Our target is bL19, a protein of the large ribosomal subunit of Rickettsia rickettsii. The site we are looking at spans its N-terminal helix and the neighboring strands and loops.

Here is the target: MNIIDRFEQENISKRTANKKIPDFEAGDTVKVTVKIVDRSIEKDGKEKLTERFQAYEGVVIAKRNRGITSSFLVRKISHGEGVERRFMTYSPIVHSIDVVKYGVVRRAKLYYLRNRSGKSARIKERHIPIAKTKAAKA

And here is the starting design, a 69-residue minibinder with two helices: SDGDGPPTPAERAALLVRKRRLPAAIIERRDYILYNGDDGFSDAELDRLDDPIDDLKRQLLDVDRRLQR

Backbone model:
Amino acid sequence: MNIIDRFEQENISKRTANKKIPDFEAGDTVKVTVKIVDRSIEKDGKEKLTERFQAYEGVVIAKRNRGITSSFLVRKISHGEGVERRFMTYSPIVHSIDVVKYGVVRRAKLYYLRNRSGKSARIKERHIPIAKTKAAKA
Amino acid sequence: SDGDGPPTPAERAALLVRKRRLPAAIIERRDYILYNGDDGFSDAELDRLDDPIDDLKRQLLDVDRRLQR
């Protein structure tokens, strides 16, 4: 393991000390929970900060593996429209990533889903014990 | 001193300074991507932001290799 591999692992470990990033791939459905800080000014002029969480659930259509700067693209249907949002895997604003279901896909990138709807956009679900999804460590 | 031999004391001191500074430079650029990467950047734009990080990593590898001589 070279100095860069060690440096990268240490930085990822710091960012995952209080949260677990699951193993997931394109085709999986994930729920990404982000932290939103709401700021308001009360009548007396004091600033009030409140934190809330917002979930974004959809199919991962692309995953970019670049160590600490890894990202993934999530697509969902919102009010009849396809919407996509990129998340940085190790971003501080990403509170958690949860795999809702595991998909069966033959491609690493699912951009073709942009042009499909209804049954033709459905991805078959597969069931994987959570322990087996960690095998990529080996 | 630029060859395959061990670094001189002056060269070693300079390499040690770079070994300390390069990780900080990498972190600074990485943090920019982590805080701003979901702000509409394309895959190509993200690659352009990552390219300087890759160069700094290559420099750190070289510095570490030369210090082990």
């Amino acid at each position: 393991m070279n100095i860069i591999d060690r440096f990268e692992q240490e930085n990822i470990s710091k960012r995952t000390a209080n949260k677990k990033i699951p193993d997931f791939e394109a085709g999986d459905t994930v729920k990404v929970t982000v932290k939103i800080v709401d700021r308001s000014i009360e009548k007396d002029g004091k600033e009030k900060l409140t934190e809330r969480f917002q979930a974004y659930e959809g199919v991962v259509i692309a995953k970019r593996n670049r160590g600490i700067t890894s990202s993934f693209l999530v697509r969902k249907i919102s009010h009849g429209e396809g919407v996509e949002r990129r998340f940085m895997t190790y971003s501080p604003i990403v509170h958690s990533i949860d795999v809702v279901k595991y998909g069966v896909v033959r491609r690493a990138k699912l951009y073709y889903l942009r042009n499909r709807s209804g049954k033709s956009a459905r991805i078959k679900e597969r069931h994987i014990p959570i322990a087996k999804t960690k095998a990529a460590k080996a | 001193s630029d060859g395959d031999g061990p670094p001189t004391p002056a060269e070693r001191a300079a390499l040690l300074v770079r070994k300390r500074r390069l990780p900080a430079a990498i972190i600074e650029r990485r943090d920019y991507i982590l805080y701003n990467g979901d702000d509409g950047f394309s895959d190509a734009e993200l690659d352009r932001l990552d390219d300087p990080i890759d160069d700094l990593k290559r420099q750190l590898l070289d510095v570490d290799r030369r210090l082990q001589r």

Every structure and outcome I describe is a computed prediction, and none has been checked by experiment.

## Trial 1: Pro7Val/Leu34Gln/Asp50Glu

The way I see it, Pro7Val/Leu34Gln/Asp50Glu is a non-event for predicted binding. In the binder's first helix, Leu34 rests against target Arg15 and Tyr90, whereas glutamine hydrogen-bonds to target Arg15 and the Ile68 backbone. In the second helix, Glu50 keeps the hydrogen bond to target Thr69 but loses aspartate's salt bridges to Arg64 and Arg66. Binder position 7, in a loop, makes no lasting contact either way. Gains and losses may cancel, and we keep the starting design.

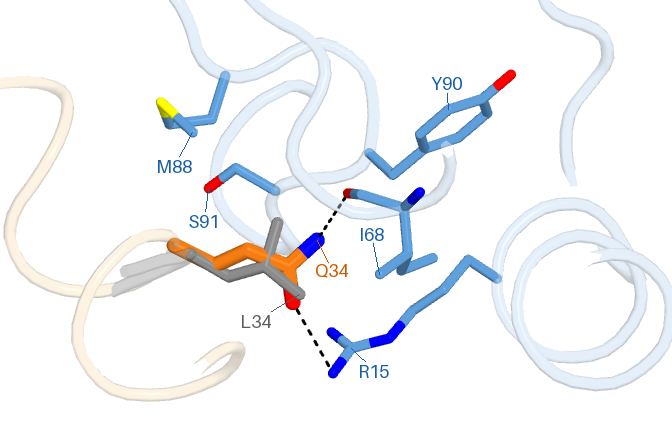
Leu34Gln, with the old side chain in gray, the new one in orange, and target residues including Arg15, Ile68 and Tyr90 in blue. Dashes in these pictures mark polar contacts in a single prediction; the text goes by what most predictions agree on, which may be fewer bonds.

## Trial 2: Pro23Phe/Leu34Asp/Asp54Glu

If Pro23Phe/Leu34Asp/Asp54Glu is tested, it should come out far behind the starting design. Originally, binder Pro23 touches target Phe7, Leu34 touches target Arg15 and Tyr90, and Asp54 pairs with target Arg66. The mutant cannot be placed reliably, so we have no new contacts to read. Partly burying a charge at position 34 could be costly, but any of these mutations might contribute. We discard them.

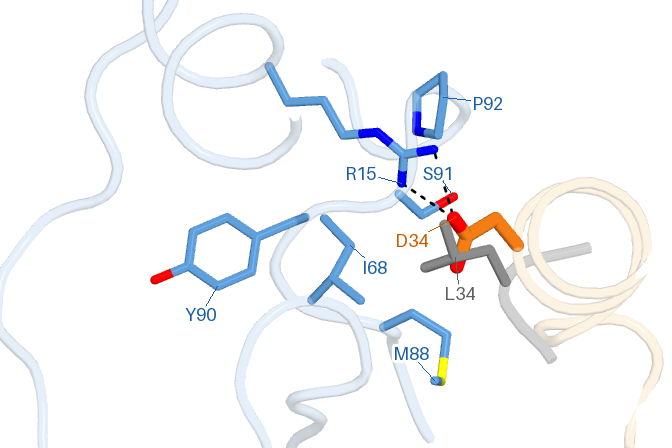
Leu34Asp, shown with target Arg15, Ile68, Tyr90 and Pro92.

## Trial 3: Ile33Thr

The binder with Ile33Thr is expected to bind slightly less avidly than the starting design. Both side chains reach from the first helix to target Thr69, though threonine offers less nonpolar surface. Nearby, binder Arg30 lets go of target Asn11 and Thr69 and pairs with Glu8. With contacts both gained and lost, the cause is unclear. Isoleucine stays.

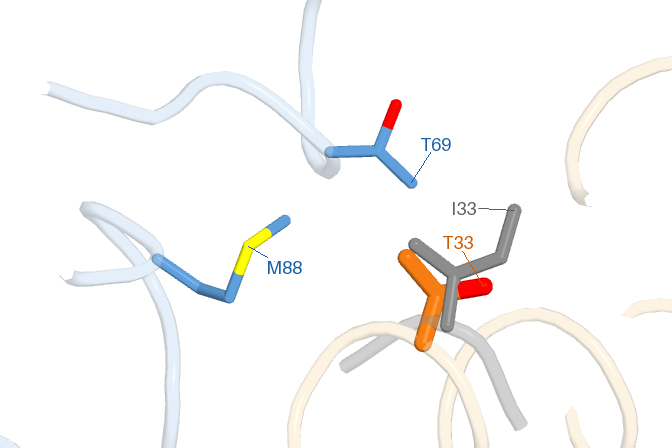
Ile33Thr beside target Thr69 and Met88.

## Trial 4: Asp50Gln

For Asp50Gln, we note a variant predicted to bind about as tightly as the starting design. Neutral glutamine gives up the salt bridges to target Arg64 and Arg66 but, like glutamate earlier, still hydrogen-bonds to Thr69. That bond may matter more than charge here, or new contacts may compensate, including a salt bridge from binder Asp38 to target Arg85. We keep Asp50.

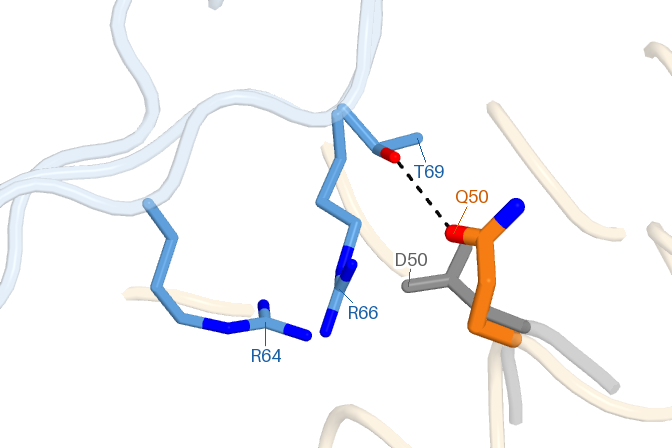
Asp50Gln with target Arg64, Arg66 and Thr69.

## Trial 5: Leu34Met/Asp50Asn/Asp54Tyr

Leu34Met/Asp50Asn/Asp54Tyr weakens predicted binding. A flexible methionine replaces the leucine beside target Tyr90, and two aspartates that pair with target Arg66 become neutral. No trustworthy structure of the complex emerges. Since neutralizing position 50 alone is tolerated, I suspect the further loss of charge, though I cannot separate the mutations. The starting design remains the best design so far.

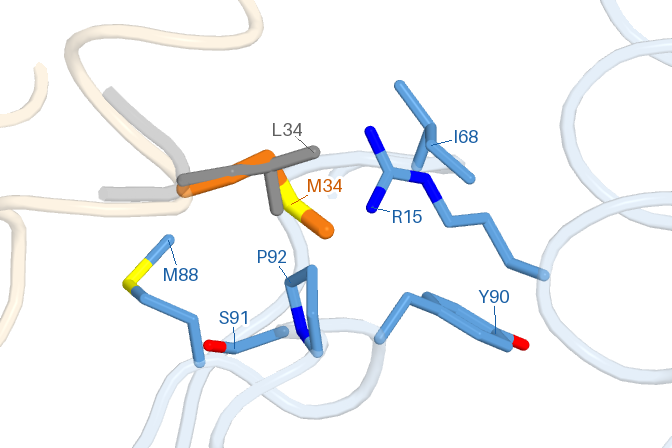
Leu34Met, shown with target Arg15, Met88 and Tyr90.

## Trial 6: Asp38His/Leu61Gln

Carrying Asp38His/Leu61Gln, the binder is predicted to attach with about equal firmness. Its loop residue 38 only grazes target Arg86, Met88 and Ile93, whether aspartate or histidine. Late in the second helix, Leu61 lies against target Asn2 and Ile4, while glutamine meets Ile3 instead. Both positions seem forgiving, and neither mutation is kept.

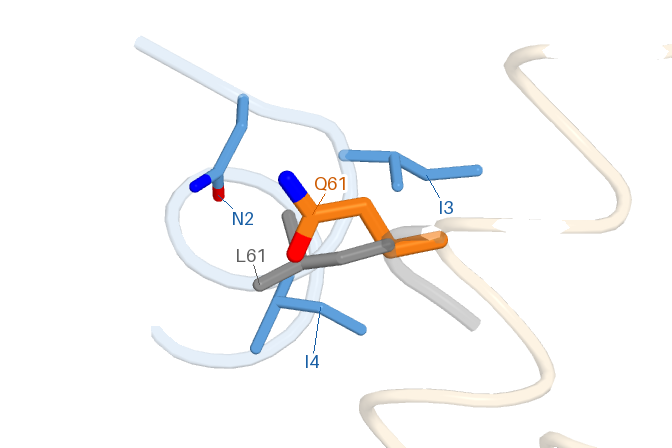
Leu61Gln next to target Asn2, Ile3 and Ile4.

## Trial 7: Arg30Tyr/Asp43Tyr/Leu61Ile

As I see it, Arg30Tyr/Asp43Tyr/Leu61Ile is a gain for predicted binding. In the first helix, Arg30 hydrogen-bonds to target Asn11 but holds its positive charge near target Arg15. Tyrosine removes that likely repulsion, stays against target Ile68 and Thr69, and hydrogen-bonds to Glu8.

In the second helix, Tyr43 trades a salt bridge to target Arg86 and a hydrogen bond to Tyr111 for packing against Arg64 and Arg86. Binder Ile61 retains contact with target Ile4. Charge relief is an attractive explanation, but no mutation is isolated. All three enter the best design so far.

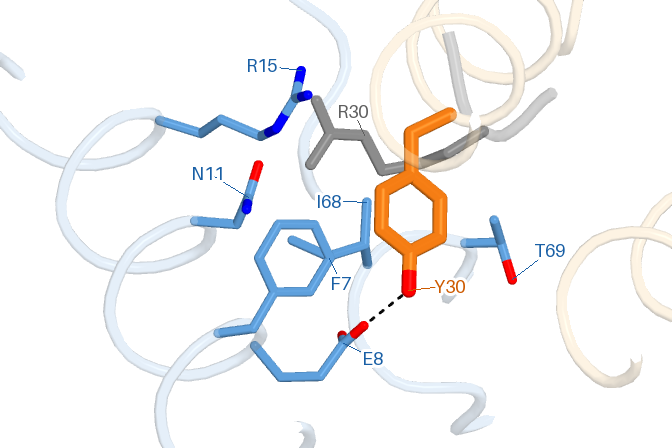
Arg30Tyr among target Glu8, Asn11, Arg15, Ile68 and Thr69.

## Trial 8: Pro23Met/Asp38His

If Pro23Met/Asp38His is tested, it should come out level with the best design so far. Methionine in the first helix meets target Phe7, as proline does, and histidine in the loop takes over aspartate's contact with target Ile93. Each keeps its partner, which may be why so little changes. We set the pair aside.

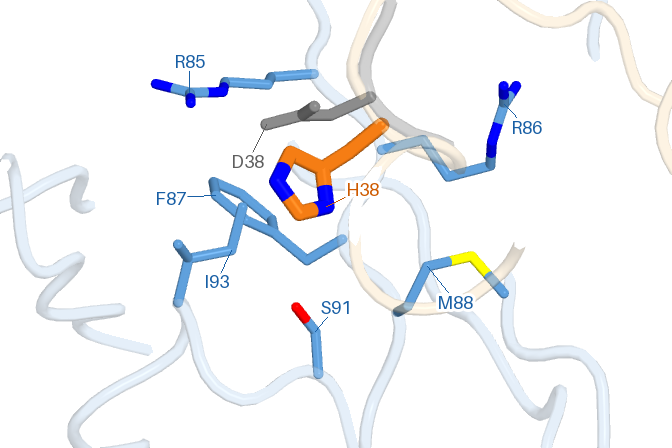
Asp38His near target Arg86, Met88 and Ile93, with the old binder laid onto the new pose.

## Trial 9: Asp47Tyr

The binder with Asp47Tyr is expected to bind less avidly than the best design so far. From the second helix, Asp47 forms salt bridges with target Arg64 and Arg66, while tyrosine finds no stable partner. Binder Tyr43 also loses touch with target Arg64. This single mutation suggests that the basic patch needs a carboxylate here, and we keep the aspartate.

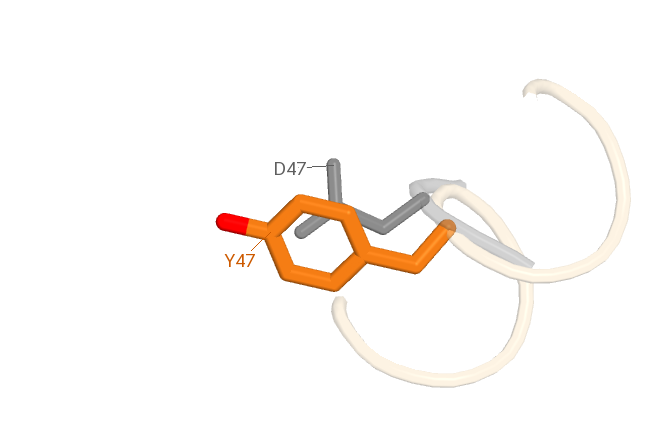
Asp47Tyr, with the old binder laid onto the new pose and no target residue close enough to draw.

## Trial 10: Pro23Met/Tyr30Trp/Asp38His

For Pro23Met/Tyr30Trp/Asp38His, we note tighter predicted binding than for the best design so far. Met23 and His38 again preserve the contacts with target Phe7 and Ile93. Because that pair alone changes little in trial 8, the difference points to Trp30, at least in their company.

Tryptophan gives up tyrosine's hydrogen bond to target Glu8 and its contact with Thr69, but spreads across Phe7, Glu8, Asn11 and Ile68. Its broader ring probably fills the space between the target's helix and loop more fully. We carry all three forward.

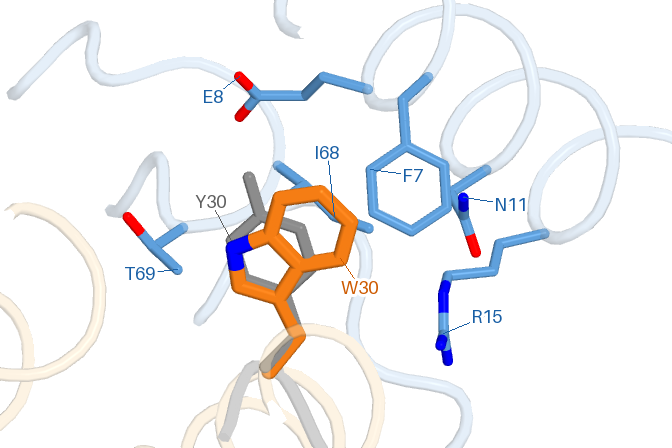
Tyr30Trp among target Phe7, Glu8, Asn11 and Ile68.

## Trial 11: Asp31Tyr/His38Trp/Tyr43Asp

To my eye, Asp31Tyr/His38Trp/Tyr43Asp is a non-event for modelled binding. In the first helix, Tyr31 exchanges a salt bridge to target Arg15 for packing against Arg15 and Pro92. Binder Trp38 reaches target Arg85 as well as Ile93, and binder Asp43 recovers its salt bridge to target Arg86. These effects may offset each other, and the set is not adopted.

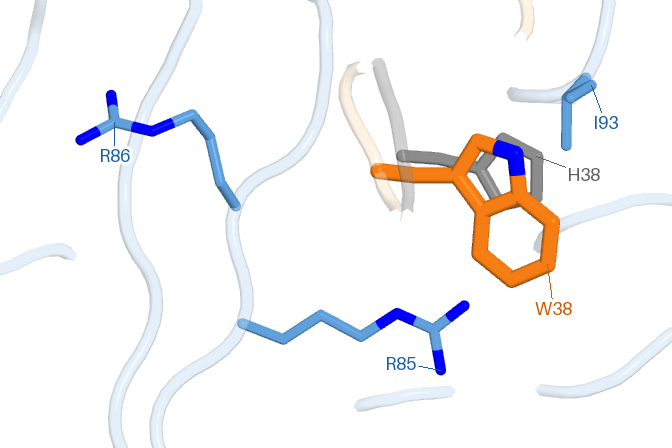
His38Trp with target Arg85, Arg86 and Ile93.

## Trial 12: Tyr43Asp

If Tyr43Asp is tested alone, it should come out slightly ahead of the best design so far. Tyrosine lies along target Arg64 and Arg86, whereas aspartate pairs with the charge of Arg86, and binder Leu46 now meets target Arg64. Charge pairing seems the better fit, so we restore Asp43. This hints that Tyr43 is a passenger in trial 7, and that the other mutations in trial 11 together cancel a small benefit.

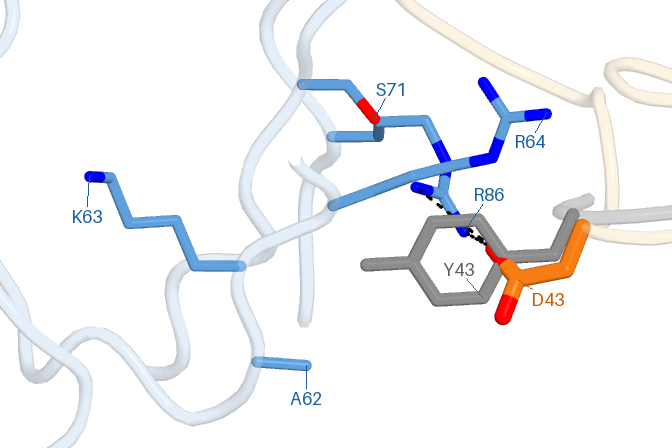
Tyr43Asp near target Arg64, Ser71 and Arg86.

## Trial 13: Ile61Gln/Arg65Glu

Ile61Gln/Arg65Glu slightly improves predicted binding. Both sit late in the second helix. Glutamine touches target Ile4 just as isoleucine does, and position 65 has no persistent partner before or after. The contacts do not explain the gain, though a more negative binder may suit this basic target. We keep both mutations.

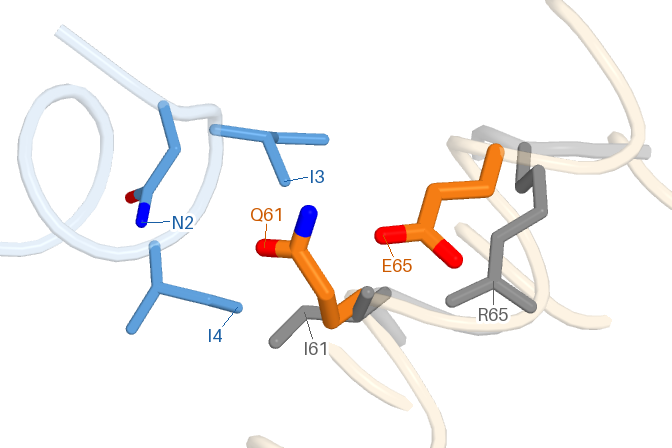
Ile61Gln/Arg65Glu, shown with target Asn2, Ile3 and Ile4.

## Trial 14: His38Gln

Carrying His38Gln, the binder is expected to attach about as firmly as before. Histidine leans on target Ile93, while glutamine also reaches Arg86 and Met88 and hydrogen-bonds to Ser91. Elsewhere, binder Leu60 slips off target Ile3. Extra contacts from this loop bring no apparent advantage, so His38 stays.

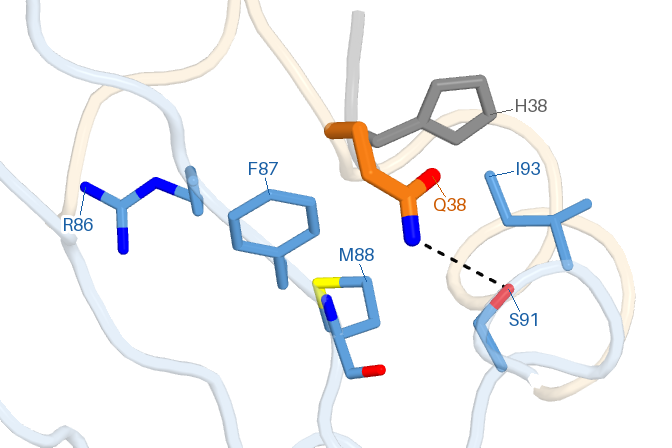
His38Gln among target Arg86, Met88, Ser91 and Ile93.

## What this target wants

The best design overall comes from trial 13. It carries Pro23Met/Arg30Trp/Asp38His/Leu61Gln/Arg65Glu and is predicted to bind far better than the start.

Its sequence is: SDGDGPPTPAERAALLVRKRRLMAAIIERWDYILYNGHDGFSDAELDRLDDPIDDLKRQLQDVDERLQR

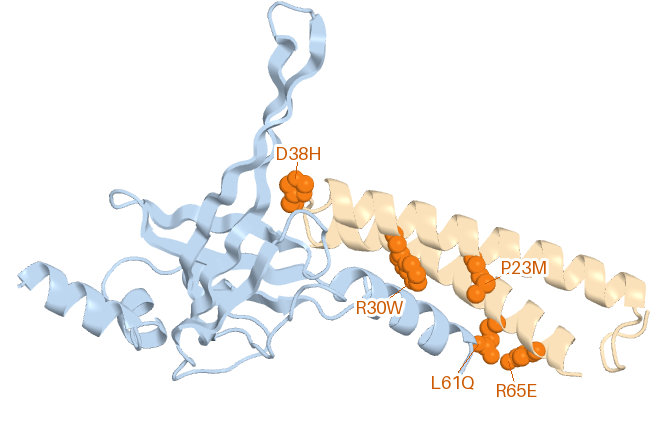
The whole final complex, with the target in pale blue, the binder in pale orange, and side chains that differ from the start as orange spheres.

On the binder's first helix, the predictions favor a large, uncharged aromatic at position 30, with tryptophan the best of those tried. Around it, nonpolar residues at 23, 26 and 27 cover target Phe7, Ile33 meets target Thr69, and Leu34 lies against target Tyr90.

On the second helix, they favor acids facing target Arg64, Arg66 and Arg86. The case is clearest for Asp47 and modest for Asp43. Asp54 is never changed alone, and position 50 accepts a neutral hydrogen-bonding side chain. Positions 38 and 61 tolerate variety.

The predictions argue against replacing Asp47 with a bulky neutral ring and, mildly, against threonine at 33. More tentatively, because these mutations come in groups, they discourage a positive charge at 30, an acid at 34, and neutralizing 50 and 54 together.